User: The target is a Retrotransposon gag domain-containing protein from Solanum: MNTNVNSRASRLRDFTRMNPPVFLGSKVGEDPQEFVEEVYKIVDAMGVTSVEKAELAAYQLKGVAQAWYTQWKRNRPVEAGPINWEVFKKAFLDRFFPREKREAKMKEFINP

The starting nanobody, numbered sequentially, is: QVQLVESGGGLVQAGGSLRLSCAASGSIYDIGVMGWYRQAPGKQRELVATIFPGSSINYADSVKGRFTISRDNAKNTVYLQMNSLKPEDTAVYYCRHLFAERRRHELYWGQGTQVTVSS

Predicted structure:
Amino acid sequence: MNTNVNSRASRLRDFTRMNPPVFLGSKVGEDPQEFVEEVYKIVDAMGVTSVEKAELAAYQLKGVAQAWYTQWKRNRPVEAGPINWEVFKKAFLDRFFPREKREAKMKEFINP
Amino acid sequence: QVQLVESGGGLVQAGGSLRLSCAASGSIYDIGVMGWYRQAPGKQRELVATIFPGSSINYADSVKGRFTISRDNAKNTVYLQMNSLKPEDTAVYYCRHLFAERRRHELYWGQGTQVTVSS
Repeated sequence: MNTNVNSRASRLRDFTRMNPPVFLGSKVGEDPQEFVEEVYKIVDAMGVTSVEKAELAAYQLKGVAQAWYTQWKRNRPVEAGPINWEVFKKAFLDRFFPREKREAKMKEFINP
Repeated sequence: QVQLVESGGGLVQAGGSLRLSCAASGSIYDIGVMGWYRQAPGKQRELVATIFPGSSINYADSVKGRFTISRDNAKNTVYLQMNSLKPEDTAVYYCRHLFAERRRHELYWGQGTQVTVSS
């Protein structure tokens, strides 16, 4: 009997009930940083592993973002190890919130 | 806005018990995730216990079997019953309330209540 299967369904139900954001990757005005922050508020409260946090966040990727995640995951080196939260967060932001945009936004904050 | 008021902290000898309370007041749209975190000197804040709207409960491994979280939804109050206290439970305990509002999640923290467990 696999207790992880029962726990996984319960965790997904708790996560989904909190109305986590969806990220499409194709809509104007989507904020990748806000997606990460909003999801983390929920998963931090769930007492789940760093890998499970990443899995829950990935569940909320749809459309273009889902396609990107599937391809990125498949293209990872064999020895890269598990996708934990920090790995997910870095990859996601690198794809959808590139350094050029982050640096431009930082300059805007400093020099409004 | 939501205000969180904590009570029940104090000094207790090892093996003793304390009960923390956290009452939420203000503009509350829904019953959210309520919980307790703690921060010992020089350490990062850590999850102690949370209770979800569907009554799912999560505990840190270090407190399982000793601490019990509960809530009274009519009073918007969450409780932490702490039994068999150990010196390593010494920390500032913070109440946290997370609920969905529109497209964002509103996250509120209490000011914290000191729990000191002497040997």

Reply: Every structure and effect here is predicted, and none comes from a binding measurement.

User: In the first trial, does p.Phe52Glu + p.Pro53Glu + p.Asn58Ser + p.His105Phe give better affinity than the starting design has?

Reply: No, far poorer predicted affinity, with no reliable docked structure. Originally, binder Phe52, Pro53 and Asn58 cover a largely greasy patch that includes target Met18 and Met46, while His105 hydrogen-bonds to target Met18, Glu38 and Lys41. New glutamates may suit that patch badly, especially near target Asp14, but no substitution is isolated.

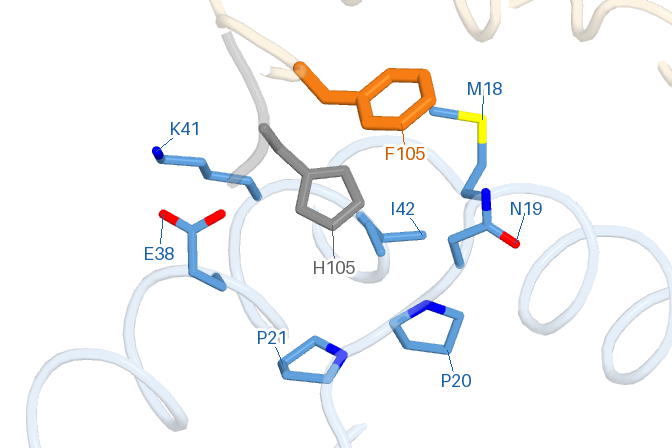
Binder p.His105Phe, laid onto the earlier pose near target Met18, Glu38 and Ile42, with the old side chain gray, the new one orange and target residues blue. Only one of the repeated predictions is pictured each time, with dashes for its possible hydrogen bonds; the text counts only contacts that most of the models share.

User: Should p.Ser56Tyr + p.Arg96Lys + p.Ala100Lys + p.His105Thr go into affinity maturation?

Reply: Optional; predicted binding is about unchanged. Binder Tyr56 spreads over target Arg11, Asp14 and Met46, and Lys100 bonds to the target's Asn19 backbone. However, binder Lys96 loses the bond to target Lys41, and Thr105 lets go of target Met18 and Ile42. Gains and losses may cancel, and the start remains the running best.

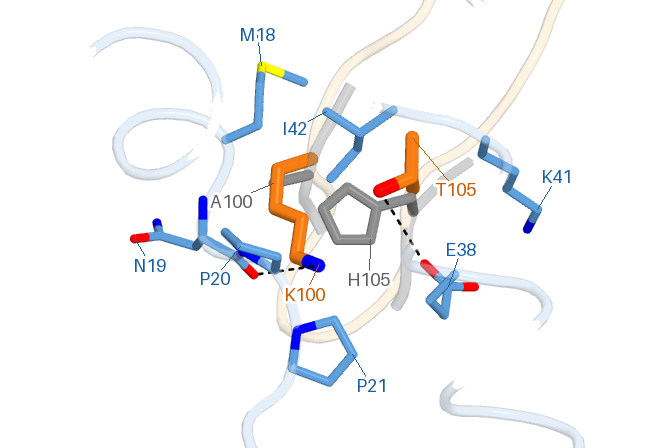
Binder p.His105Thr and p.Ala100Lys near target Met18, Asn19 and Glu38.

User: Would the p.Leu98Asp variant bind weaker than the running best, or stronger?

Reply: Weaker, the prediction says. Leu98, in the binder's CDR3, nestles against target Met18, Lys41 and Ile42, which aspartate only grazes. A short, charged side chain probably cannot replace that nonpolar contact, even though binder Arg96 gains a salt bridge to target Asp44.

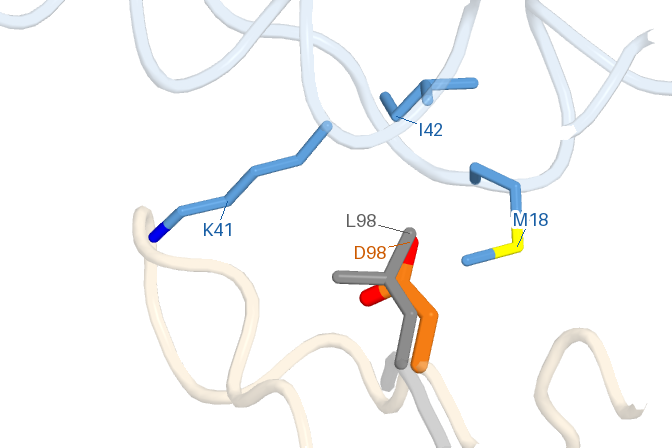
Binder p.Leu98Asp beside target Met18, Lys41 and Ile42.

User: Explain what p.Pro53Ala + p.Ser56Asn + p.Leu98Val does to binding.

Reply: It is predicted to impair binding. Binder Asn56 adds bonds to target Ser10, but Ala53 loses proline's contact with target Met18, and Val98 no longer reaches target Lys41 or Ile42. Reduced nonpolar coverage plausibly outweighs the polar gain.

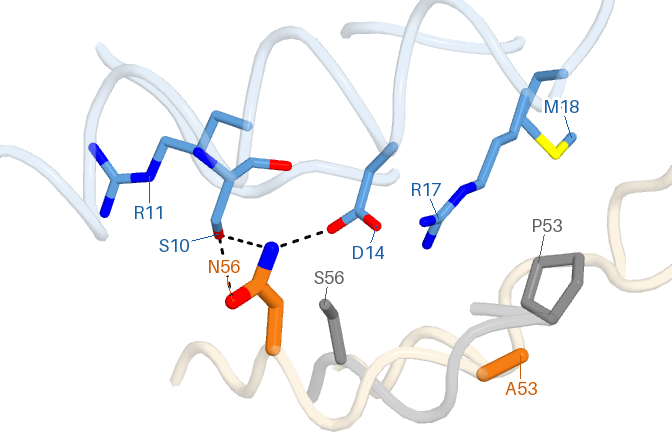
Binder p.Ser56Asn and p.Pro53Ala near target Ser10, Asp14 and Met18.

User: Is the p.Gly32Glu + p.Phe52Tyr + p.Ala100Lys variant worse at binding than the running best?

Reply: No, it is predicted to be better, and becomes the running best. In CDR1, binder Glu32 rests against target Met18, where glycine made no lasting contact. In CDR2, Tyr52 gives up target Met18 and Ala45 but keeps Asp14 and Met46, adding a bond to the Met46 backbone. Binder Lys100 bonds to target Asn19, which alanine only brushed. The three share the credit.

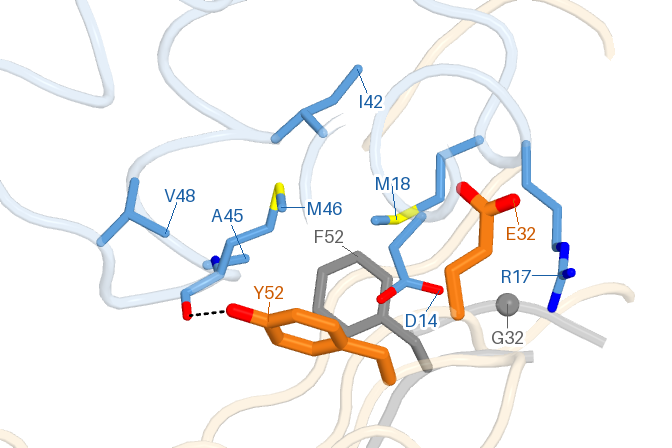
Binder p.Phe52Tyr and p.Gly32Glu near target Asp14, Met18 and Met46.

User: Tell me if p.Arg104Asn compromises binding.

Reply: No, predicted binding is intact, and the running best stands. Binder Arg104 forms a salt bridge with target Glu34, whereas asparagine merely skims target Glu38. The bridge seems dispensable, perhaps because water competes for those charges.

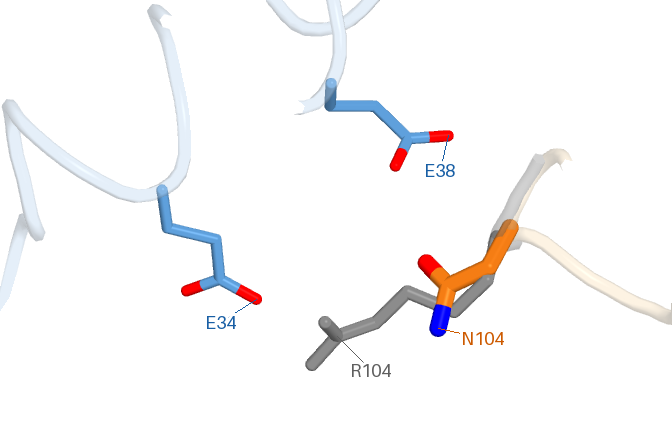
Binder p.Arg104Asn near target Glu34 and Glu38.

User: Does p.Val33Leu + p.Pro53Lys + p.Lys100Thr + p.Leu107Glu give better affinity than the running best has?

Reply: No, much poorer predicted affinity, and the binder's placement is uncertain. Binder Val33 and Pro53 both lie against target Met18, where extra bulk or charge may fit badly. The substitutions also replace binder Lys100, bonded to target Asn19, and Leu107, touching target Lys41, so the cause is unresolved.

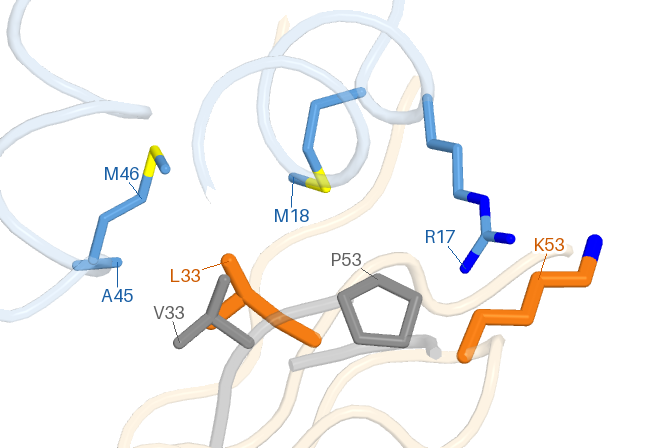
Binder p.Val33Leu and p.Pro53Lys near target Arg17, Met18 and Ala45.

User: Should p.Lys100Tyr + p.Arg104Leu + p.Leu107Pro go into affinity maturation?

Reply: No; it seems to undermine predicted binding severely, leaving no trustworthy complex. The original side chains contact target Asn19, Glu34 and Lys41, respectively. Since losing the Glu34 bridge alone is tolerated, likelier causes include the lost lysine or proline distorting the binder's CDR3.

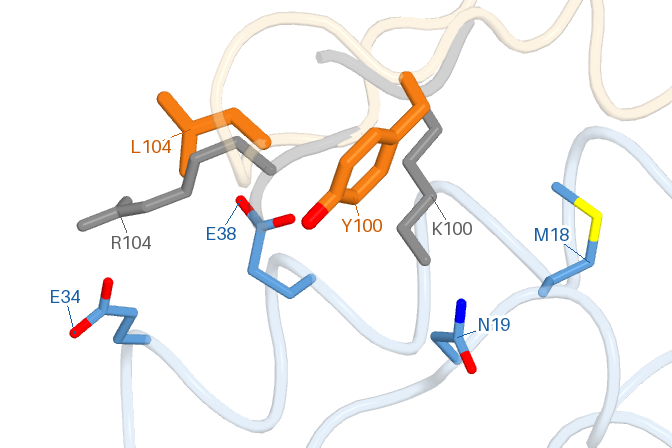
Binder p.Lys100Tyr and p.Arg104Leu near target Asn19, Glu34 and Glu38.

User: Would p.Tyr52Phe + p.Ser56Val + p.Arg104His + p.Glu106Gln bind weaker or stronger?

Reply: Much weaker, most likely, going by the prediction. Binder Phe52 still touches target Asp14 and Met46 but lacks the hydroxyl for bonding to the Met46 backbone. Val56 cannot make serine's bond to target Asp14, His104 drops the bridge to target Glu34, and Gln106 loses a faint contact with target Lys41. The missing CDR2 hydroxyls are plausible culprits.

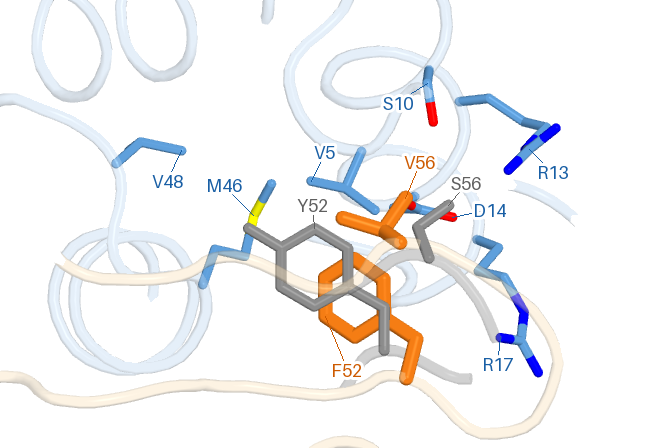
Binder p.Tyr52Phe and p.Ser56Val near target Asp14 and Met46.

User: Explain what p.Tyr52Leu + p.Ser56Arg + p.Leu107Ile does to binding.

Reply: It greatly impairs modelled binding. Binder Leu52 also forfeits the bond to target Met46, and binder Thr50, Asn58 and Arg96 lose bonds to the target's backbone. Binder Arg56 gains a salt bridge with target Asp14 but approaches the like-charged Arg13, while Ile107 keeps leucine's contact with target Lys41. One new ion pair apparently cannot repay those losses.

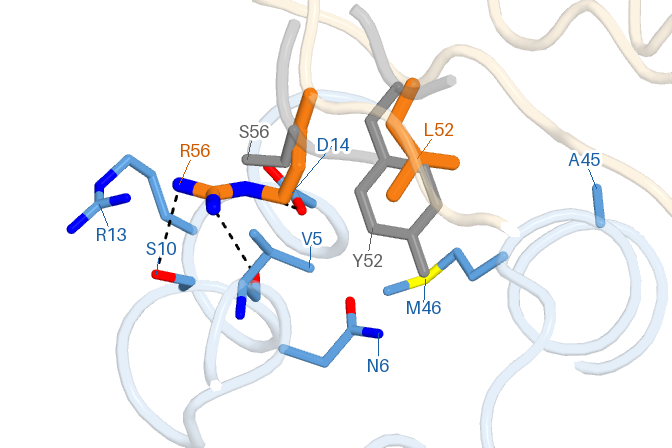
Binder p.Tyr52Leu and p.Ser56Arg near target Arg13, Asp14 and Met46.

User: Is the p.Arg103Gly variant worse at binding?

Reply: No, the predictions are comparable, so the running best stays. Either residue at binder position 103 only grazes target Glu38, suggesting that this side chain contributes little.

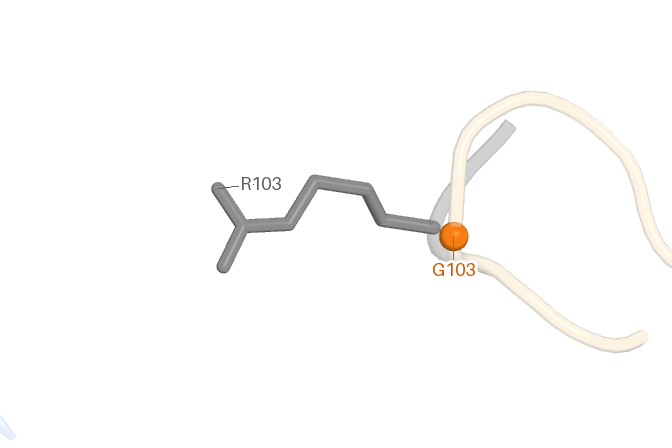
Binder p.Arg103Gly, with no target residue close enough to be drawn.

User: Tell me if p.His105Phe compromises binding.

Reply: It doesn't; it strengthens predicted binding and joins the running best. Binder Phe105 gives up histidine's side-chain hydrogen bonds but keeps its backbone bonds to target Glu38 and Lys41, and its ring lies against target Met18, Lys41 and Ile42. Binder Lys100 now bonds to the target's Met18 backbone. This spot seems to suit a nonpolar ring, so the first trial's loss probably involves its other substitutions.

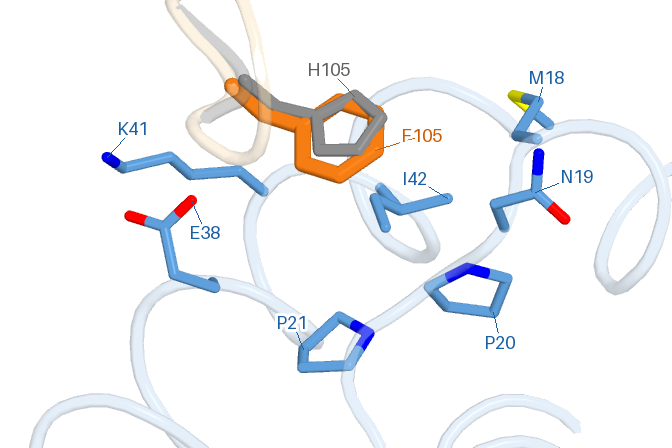
Binder p.His105Phe among target Met18, Glu38, Lys41 and Ile42.

User: Does p.Glu32Asp give better affinity than the running best has?

Reply: No, far poorer predicted affinity. Binder Asp32 has the same charge but is one methylene shorter, and loses the contact with target Met18. Reach probably matters here, although that contact alone hardly explains so large a drop.

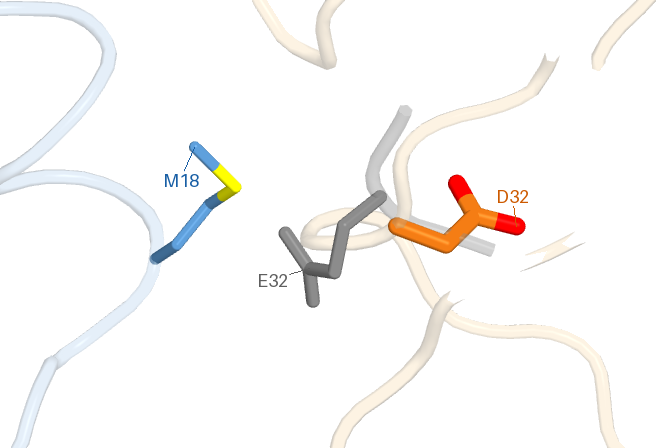
Binder p.Glu32Asp beside target Met18.

User: Should p.Thr50Met + p.Asn58Ala + p.Phe105Ser + p.Leu107Trp go into affinity maturation?

Reply: No; predicted binding falls sharply, with no dependable binding mode. Binder Thr50 and Asn58 bond to the target's backbone around Met46, which the replacement side chains cannot do. Ser105 removes the ring beside target Ile42, and Trp107 may crowd target Lys41. Any of these could contribute.

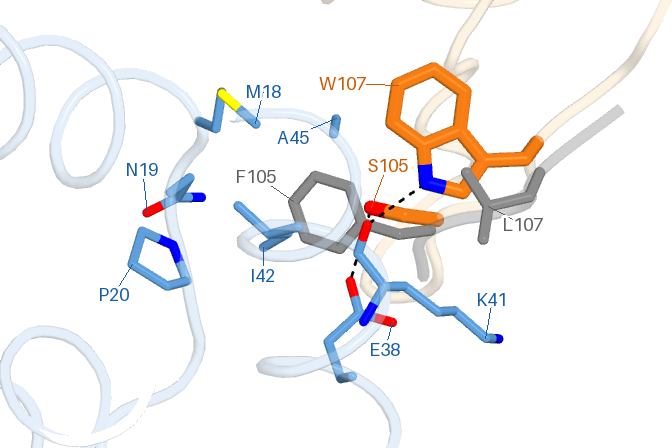
Binder p.Phe105Ser and p.Leu107Trp near target Met18, Lys41 and Ile42.

User: Would p.Ser56Tyr + p.Asn58Glu + p.Phe105Trp bind weaker or stronger?

Reply: Far weaker in the prediction, which settles on no clear arrangement. Binder Ser56 bonds to target Ser10 and Asp14, and Asn58 to the target's Met46 and Gly47 backbone. Tyr56 appears in an earlier neutral trial, so suspicion leans toward the charge of Glu58 or the bulk of Trp105.

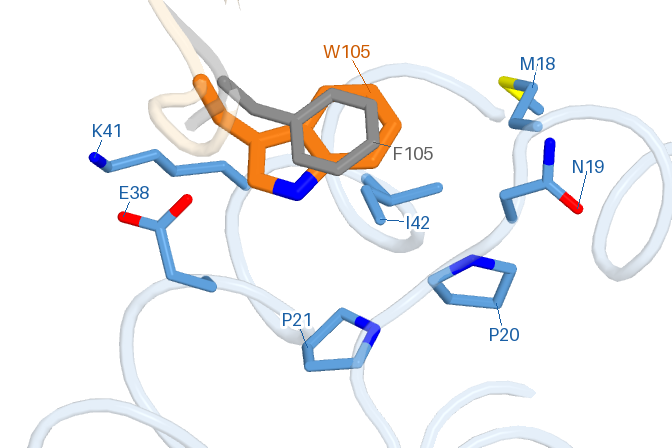
Binder p.Phe105Trp, laid onto the earlier pose near target Met18, Lys41 and Ile42.

User: Explain what p.Pro53Leu + p.Phe105Tyr + p.Leu107Ile does to binding.

Reply: It badly impairs predicted binding. Binder Leu53 extends beyond target Met18 to Asp14 and Arg17, Tyr105 bonds to the target's Met18 backbone but rests less on Lys41, and Ile107 still touches Lys41. Meanwhile, binder Glu32 and Val33 both lose target Met18. The larger side chains may displace CDR1 from that methionine.

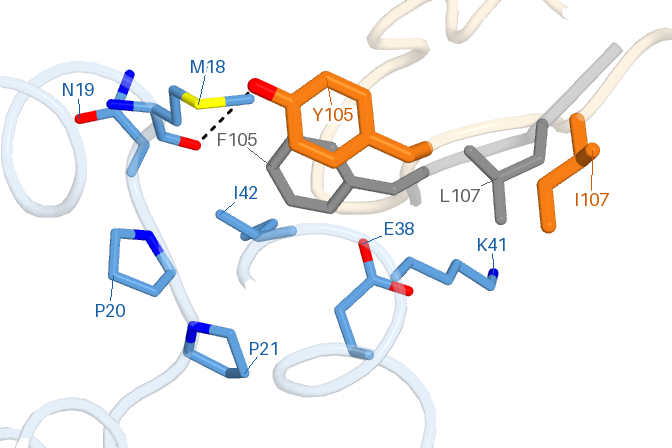
Binder p.Phe105Tyr and p.Leu107Ile near target Met18, Lys41 and Ile42.

User: Is the p.Glu32Ala + p.Tyr52Asn + p.Leu98Tyr + p.Phe105Val variant worse at binding?

Reply: Yes, predicted to be far worse, with no convincing complex. Binder positions 32, 52 and 105 all shrink, probably uncovering target Met18, Met46 and Ile42. Binder Tyr98 may be too large for leucine's place against target Lys41, Ile42 and Ala45. Their effects cannot be separated.

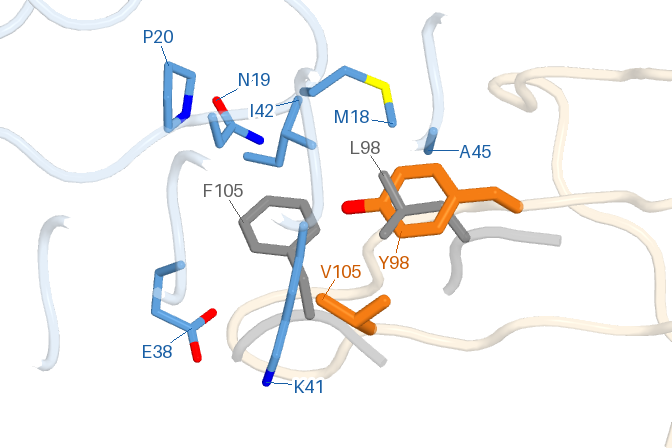
Binder p.Leu98Tyr and p.Phe105Val near target Lys41, Ile42 and Ala45.

User: Tell me if p.Ile57Thr + p.Glu101Arg + p.Arg102Gly + p.Leu107Asn compromises binding.

Reply: It doesn't; predicted binding strengthens, making this the running best. Binder Asn107 swaps leucine's nonpolar contact for a bond to the target's Lys41 backbone. Binder Thr57 just brushes target Arg11, while positions 101 and 102 stay clear of the target. Binder Val33 and Thr50 settle against target Met46, though Thr50 and Asn58 each lose a bond to the target's backbone. Asn107 may help, but it is not tested alone.

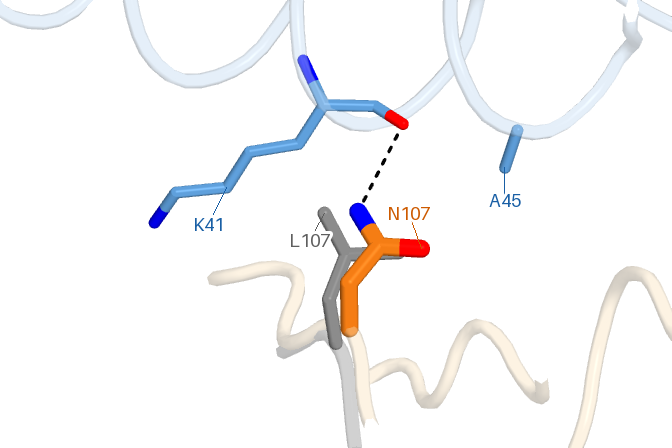
Binder p.Leu107Asn near target Lys41 and Ala45.

User: Which design is best overall?

Reply: That last one, with a confidently modelled interface and far better predicted binding than the start. It carries p.Gly32Glu + p.Phe52Tyr + p.Ile57Thr + p.Ala100Lys + p.Glu101Arg + p.Arg102Gly + p.His105Phe + p.Leu107Asn.

Its sequence is: QVQLVESGGGLVQAGGSLRLSCAASGSIYDIEVMGWYRQAPGKQRELVATIYPGSSTNYADSVKGRFTISRDNAKNTVYLQMNSLKPEDTAVYYCRHLFKRGRRFENYWGQGTQVTVSS

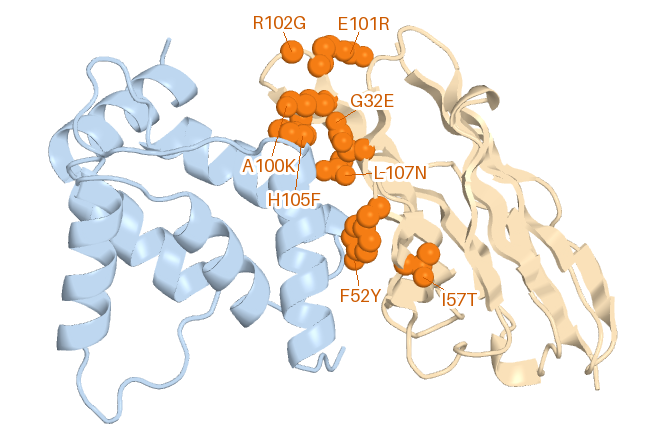
The final complex, with the target pale blue, the binder pale orange and side chains that differ from the start as orange spheres.

User: What does this target want from a binder?

Reply: The predictions favor close coverage of target Met18, Ile42, Ala45 and Met46, along with the stem of Lys41. The binder supplies it with a long side chain at 32, compact Val33 and Pro53, leucine at 98 and phenylalanine at 105. Single substitutions support positions 32, 98 and 105 most directly.

Around that core, they favor hydrogen bonds, often to the target's backbone: binder Tyr52 to Met46, Ser56 to Asp14, Arg96 to Asp44, Lys100 to Met18 and Asn19, and Asn107 to Lys41. This evidence comes from combined substitutions and is less certain. Binder positions 103 and 104 appear tolerant.

The predictions argue against shortening Glu32 or putting aspartate at 98 and, more tentatively, against removing the Tyr52 hydroxyl, replacing Pro53 or enlarging the ring at 105.